# Side-chain swaps in an antibody Fv against phospholipase D

The target is phospholipase D from Campylobacterales, possibly a single domain of it.

Target sequence: MKLFFILLLSINIYAQNTLYFFPQDSLEATKDIEKLITNSKENIDIAMYNFGHKKFAKLLNEAQKRGVNVNVFYDKKDVDFKDIKSKKVDKKLHTKIAIFDKRIVVFGSPNWTKKSFNNNYEVLYITDDKKLVSKFNEFFKTLD

Starting Fv, numbered sequentially along each chain: VH: EVQLQESGTELVKPGASVKISCKASGYDITDYPMHWVKQRPEQGLEWIGYIDILQGWIKYNEKFKVKATLTADQSSSTAYMQLNSLTSEDSAVYFCKRDGGFRNYAEYWGQGTTLTVSS VL: DIELTQSPSSLSASLGGKVTITCKASQDIEDVLGWYQHKPGKGPRLLIHYADTLQPGIPSRFRGSGSGRDYSFSISNLEGGDIATYYCLQDLAGATFGGGTKLEIK

Structure prediction before any mutation:
């Protein structure tokens, strides 16, 4: 009488889009960004108005040491980017964008600062939608 | 659904080259990197490298950098691995593996290609 | 150049029992570690990624844990279908498999 109690099918999981609202989702978003940095293999591009999040900067420096090509465009920063290629842009850069391996984009309202992730109402989106990611990759080509 | 079909068993002579194929179906081969893995009973599993067709990225384990060459043909949805200057140490099962995505990570593996290098 | 030391190299256990396999990395690998099941004639199957996250469709009797350099994998309520070789994999820097653990069930 033990025919099968496997009620769960293998779930074919396709492109996932995750929307986060801070503060209730801020811890999950933080952990997901950390995982994206640590799992990146080739390339991380960041266009960030204000970069002051020390843990994210530390993880980016470690990714660079592993051979990941890390590029940071910023308007303001309060972190040390050691050997990372970083550049203060010549126009107002008000974006909060990161792209991992040119396939996964993170964007939204929060600057990458401790205050934004711990104390603010924010919205953040993570997506691997090919059309959206392609538009964000093209944006980075326009930064100099 | 997603399937990776590898070429069949290969019997080759020392010093020769062989090209192993991995045909992808059920997805666009440019959407995920393709990895290659070597399996021998006494050595277990060894990562050889990967190819990302869309980005043009190819990365090798240093041990295999001279031994292996990774290529792909998008029009036939097929990834290839060429192994050169074959010796008995190259006798193994070789797997292709599709990389997974973010959050809902799902890998897919080929059935394996058995390569025998005759002495 | 990250090495993984997997222990034990083989196990024998009874149906309904529990086994534990360990994987020690030569440096901190930041939880970037997977556990694989490999049966003859088939490709390996990912069971657990990022040290402790079950793949969809994998029963909760498979568990992963650990951090830093020290990781563990366990199977409880062993079934005949669990006969396989199990591997850990780090892919933080390059990729490295552990030496494997052959599991037999009586």

All structures and effects on binding described here are computed predictions, not measurements.

## Trial 1: heavy-chain F102->R

Heavy-chain F102, in CDR-H3, rests against the target's D32, L36, I104 and I126, a largely nonpolar patch. With arginine in its place, the modelled interface deteriorates, so the starting design remains the parent, the design on which the next swap is made.

The arginine forms a salt bridge with target D101, hydrogen-bonds to the backbone of N39 and still meets I104, but leaves L36. Neighbouring heavy-chain R103 shifts toward the target's isoleucines and loses its salt bridge to E28. The new polar contacts probably do not repay the cost of putting a charge against a hydrophobic surface.

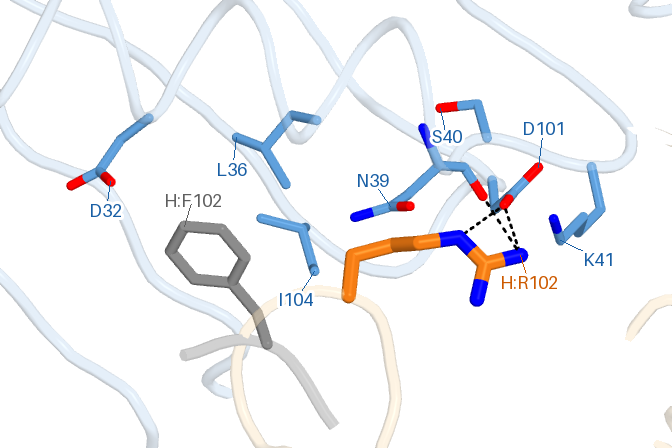
Heavy-chain F102->R, with the old side chain in gray, the new one in orange and target residues, including L36, N39, D101 and I104, in blue. Throughout, dashed lines are the polar contacts of just the one model drawn; the text counts only contacts that most of the models share.

## Trial 2: light-chain Y50->I

In CDR-L2, light-chain Y50 lies along a target helix, covering K35 and N39 and hydrogen-bonding to T38. Swapping it for isoleucine is expected to hurt, and the parent stays.

Only the contact with K35 survives. A short, branched side chain apparently cannot span the same stretch of helix, and it has no hydroxyl to offer.

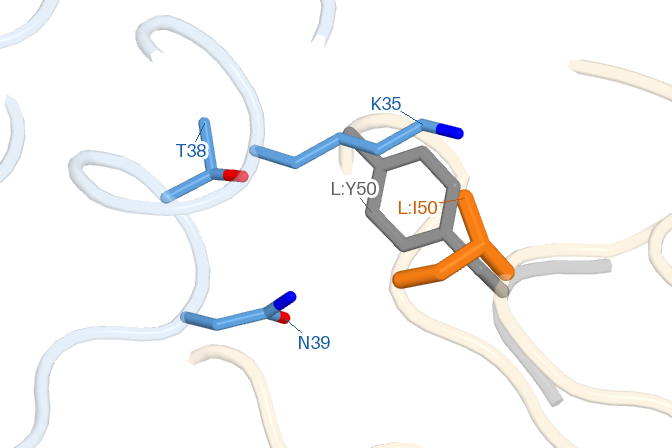
Light-chain Y50->I beside target K35, T38 and N39.

## Trial 3: heavy-chain Y32->H

Heavy-chain Y32, in CDR-H1, only grazes target R103. Histidine leaves the modelled interface essentially unchanged and is not kept. Its contact with that arginine is just as marginal, which suggests that neither ring contributes much.

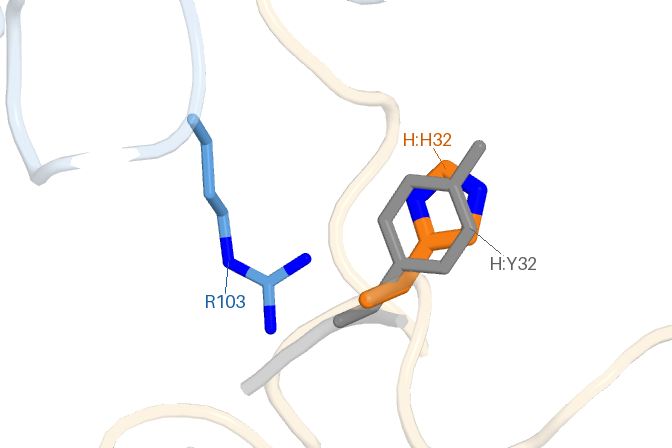
Heavy-chain Y32->H near target R103.

## Trial 4: light-chain P56->F

Light-chain P56, in CDR-L2, has no lasting contact with the target. Phenylalanine here is expected neither to help nor to hurt, so proline stays. The larger side chain also finds no stable partner, and its extra hydrophobic surface seems to go unused.

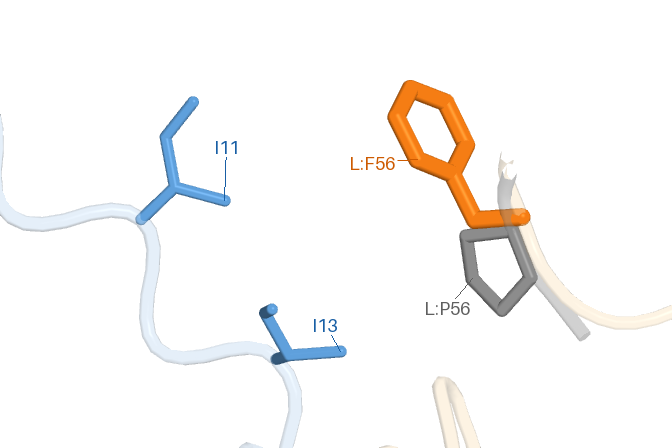
Light-chain P56->F, shown with target I11 and I13.

## Trial 5: heavy-chain Q55->D

Heavy-chain Q55, in CDR-H2, leans on K102 in a target loop. When it becomes aspartate, the modelled interface deteriorates sharply, and the swap is dropped.

The prediction no longer settles on a reliable binding arrangement, so new contacts cannot be read. An acid beside a lysine might look attractive, but the target's E42 and D101 are also nearby, and repulsion is a plausible cause.

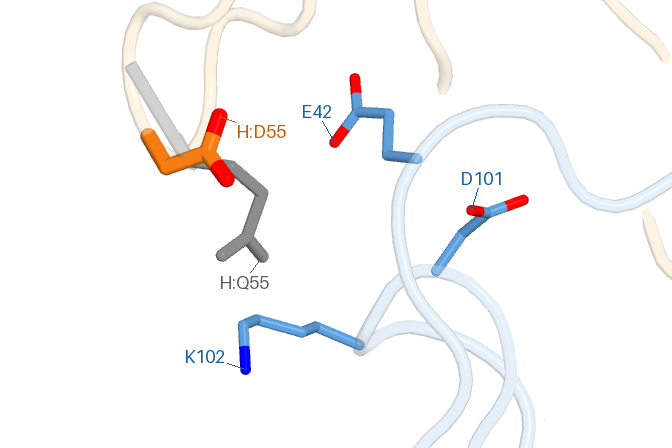
Heavy-chain Q55->D with target E42, D101 and K102.

## Trial 6: light-chain L92->I

Light-chain L92, in CDR-L3, touches the target's T38 and R66, and its backbone hydrogen-bonds to R66. The swap to isoleucine makes no appreciable difference to the modelled interface, and the parent is retained.

Isoleucine loses touch with T38 but preserves both interactions with R66, which may be the more important partner.

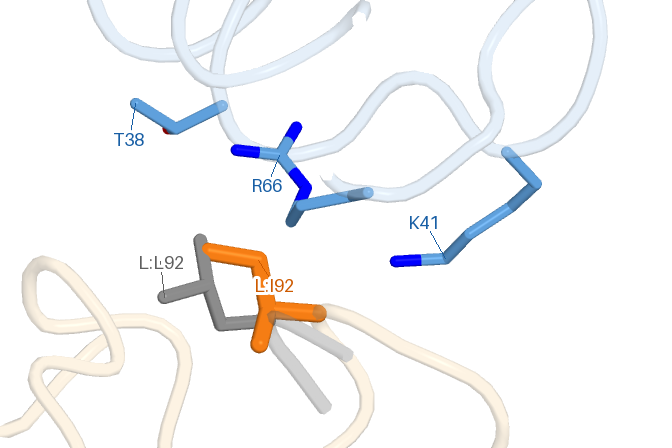
Light-chain L92->I among target T38, K41 and R66.

## Trial 7: light-chain L92->Y

The same leucine, lying against target T38 and R66, now becomes tyrosine. The modelled interface improves, and this variant becomes the parent.

Tyrosine keeps the leucine's contacts and adds a side-chain hydrogen bond to R66. Light-chain A93 also comes against R66, heavy-chain R103 gains a hydrogen bond to target Y20, and light-chain E30 no longer sits close to the like charge of target E62. Fuller engagement of R66 by a large, polar ring is a likely reason for the gain, though these other shifts may share in it.

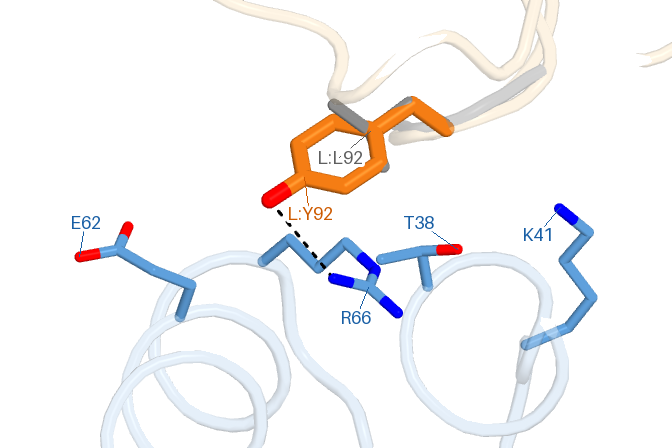
Light-chain L92->Y among target T38, K41, E62 and R66.

## Trial 8: heavy-chain F102->L

In the new parent, heavy-chain F102 contacts the target's Q16, L36, I104 and I126. The modelled interface holds level with leucine, which is not carried forward.

Leucine retains L36 and I104 and also reaches target N39, F100 and D101. Heavy-chain R103 loses its bonds to target Y20 and D32 while gaining contact with I104. The site appears to need hydrophobic bulk more than an aromatic ring as such.

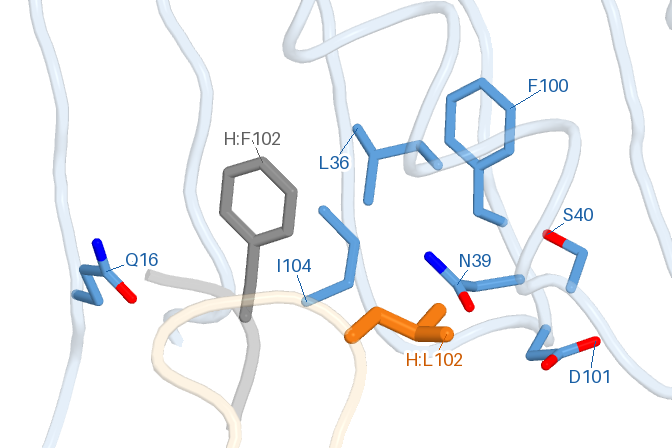
Heavy-chain F102->L with target residues including Q16, L36, N39, F100 and I104.

## Trial 9: heavy-chain F102->D

Aspartate is next to replace heavy-chain F102 against target L36 and I104. This swap is expected to hurt severely, and phenylalanine stays.

No dependable placement of the Fv emerges. A short carboxylate would cover little of the nonpolar patch and be costly to strip of water. That reading fits the whole series, in which leucine is tolerated and both charged residues fare worse.

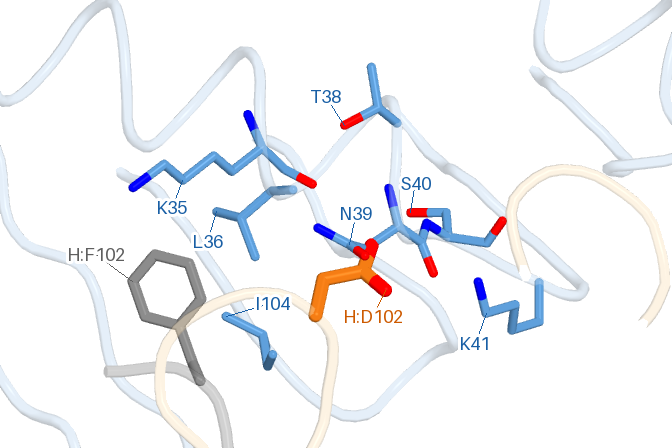
Heavy-chain F102->D, laid onto the parent's pose, with target residues including L36, N39 and I104.

## Trial 10: heavy-chain D31->Q

Heavy-chain D31, in CDR-H1, forms a salt bridge with target K130 and a backbone hydrogen bond to target R103. Glutamine has no clear effect on the modelled interface, so the parent stands.

The salt bridge disappears, the backbone bond persists, and heavy-chain F102 picks up a backbone hydrogen bond to target Q16. Either that compensates, or the salt bridge is worth little, as is common for charge pairs exposed to water.

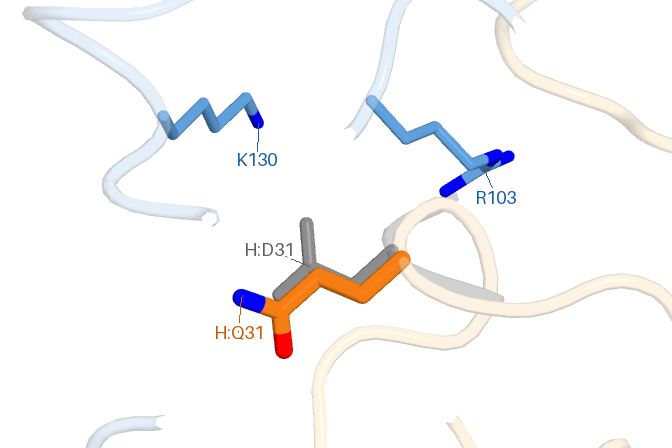
Heavy-chain D31->Q with target R103 and K130.

## Trial 11: heavy-chain Y50->R

Heavy-chain Y50, in CDR-H2, rests against target E42 and hydrogen-bonds to it. Arginine is expected to serve about equally well and is not adopted.

It forms a salt bridge with E42 and touches target K41, but heavy-chain K59 loses its own bridge to E42, and heavy-chain R103 its bond to target Y20. The swap seems to exchange one partner of the glutamate for another, without net gain.

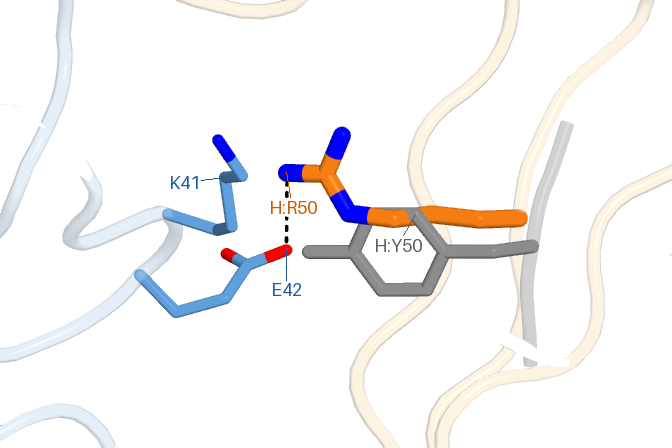
Heavy-chain Y50->R facing target K41 and E42.

## Trial 12: light-chain E30->Y

Light-chain E30, in CDR-L1, sits against T38 and L59 on the target's helices. Tyrosine at this position is expected to help, and it joins light-chain Y92 in the parent.

The tyrosine touches the same residues, so the contacts alone do not explain the improvement. A neutral ring may suit threonine and leucine better than a carboxylate does. Relief of repulsion from target E62 is a weaker explanation, since that close approach had already gone in trial 7.

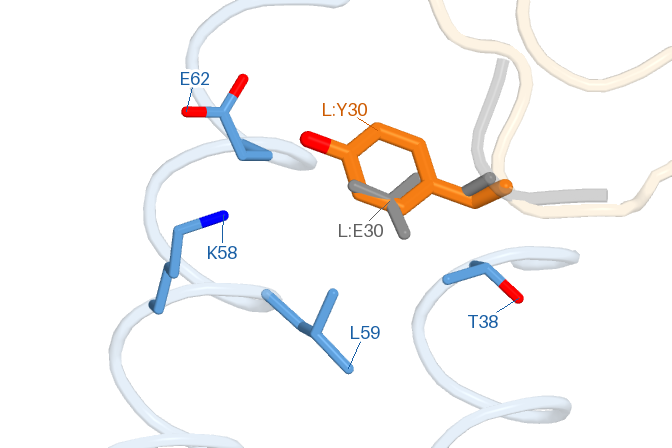
Light-chain E30->Y among target T38, K58, L59 and E62.

## Trial 13: heavy-chain G101->A

Heavy-chain G101, in CDR-H3, makes no persistent contact with the target. With alanine the modelled interface is much as before, and glycine is retained.

The alanine also stays clear of the target. Heavy-chain R103 gains contacts with target Q16 and T18, while light-chain D91 loses some contact with target K41. The loop evidently has room for a methyl group but draws no net benefit.

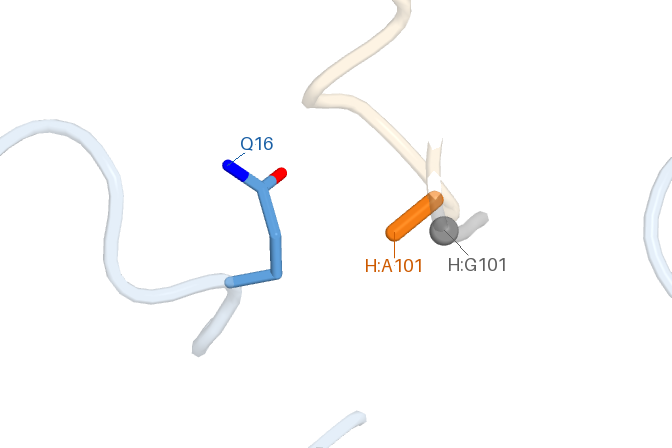
Heavy-chain G101->A near target Q16.

## Trial 14: heavy-chain Q55->D

Heavy-chain Q55, still against target K102, is swapped for aspartate in the parent that carries both new tyrosines. The modelled interface deteriorates, though less steeply than in trial 5, and the swap is discarded.

This time the contacts can be read. Both the new aspartate and heavy-chain D52 lie close to target E42, and heavy-chain W57 loses its hold on target N43, D101 and K102. A new hydrogen bond from light-chain Y30 to target K58 does not make up for this. Crowded negative charges probably displace CDR-H2, which could also account for the earlier result.

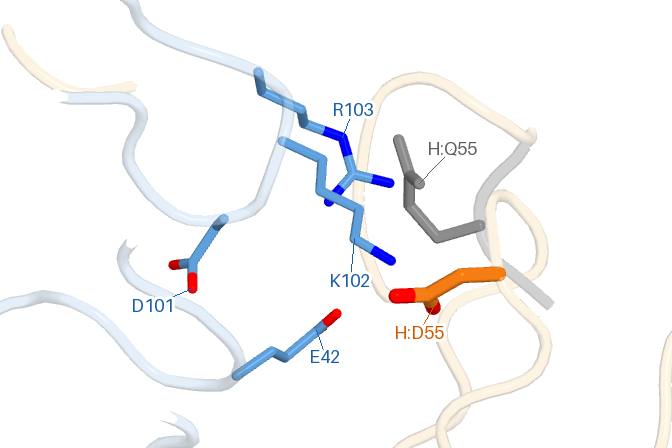
Heavy-chain Q55->D with target E42, D101, K102 and R103.

## Trial 15: heavy-chain Y50->L

Leucine replaces heavy-chain Y50, the hydrogen-bonding partner of target E42. The swap is expected to hurt, leaving the parent unchanged.

Leucine scarcely reaches E42, although heavy-chain K59 now lies against the glutamate. Since tyrosine and arginine both serve here, the position seems to need a long side chain that can donate a hydrogen bond.

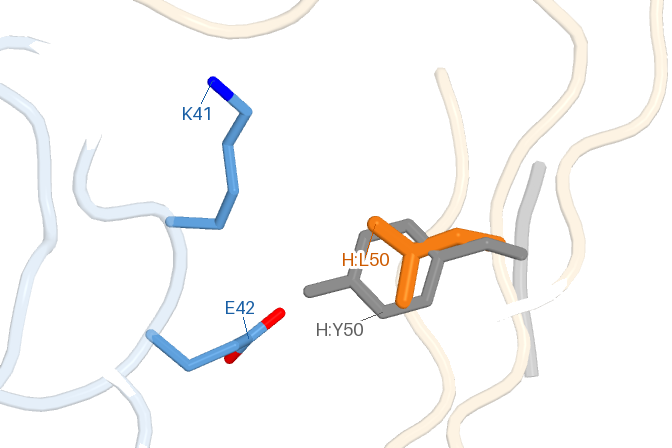
Heavy-chain Y50->L facing target K41 and E42.

## The resulting design

The best design carries light-chain E30->Y/L92->Y and an unaltered heavy chain. Its modelled interface is greatly improved over the start and is predicted with confidence.

Final sequence: VH: EVQLQESGTELVKPGASVKISCKASGYDITDYPMHWVKQRPEQGLEWIGYIDILQGWIKYNEKFKVKATLTADQSSSTAYMQLNSLTSEDSAVYFCKRDGGFRNYAEYWGQGTTLTVSS VL: DIELTQSPSSLSASLGGKVTITCKASQDIYDVLGWYQHKPGKGPRLLIHYADTLQPGIPSRFRGSGSGRDYSFSISNLEGGDIATYYCLQDYAGATFGGGTKLEIK

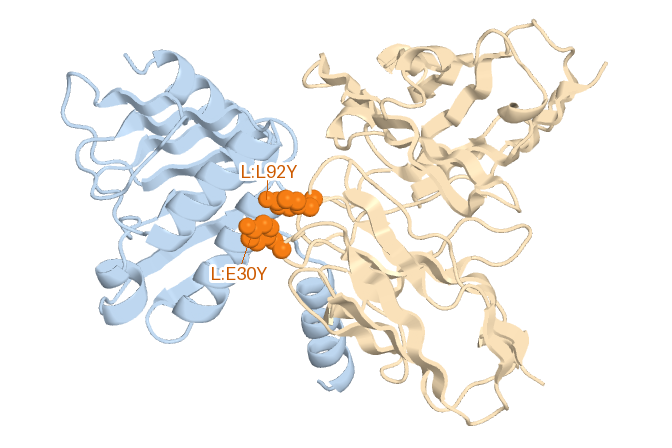
The whole final complex, with the target in pale blue, the Fv in pale orange and the side chains that differ from the start as orange spheres.

## What the target wants from a binder

On the helical surface around target K35, T38, N39, L59 and R66, the predictions favor tyrosines at light-chain positions 30, 50 and 92. Against target L36 and I104, they favor a hydrophobic residue at heavy-chain 102, either phenylalanine or leucine. Target E42 is best met by a long hydrogen-bond donor, tyrosine or arginine, at heavy-chain 50, and by neutral glutamine rather than aspartate at heavy-chain 55.

Heavy-chain W57 across target E42, N43, D101 and K102, heavy-chain D52 paired with target R103, heavy-chain R103 paired with target D32, and light-chain D91 beside target K41 also carry the modelled interface, although no swap tests them directly. Heavy-chain 31, 32 and 101 and light-chain 56 tolerate the swaps tried, without gain.

The predictions argue against charge at heavy-chain 102, added acid near target E42, and shorter aliphatic side chains in place of Y50 on either chain.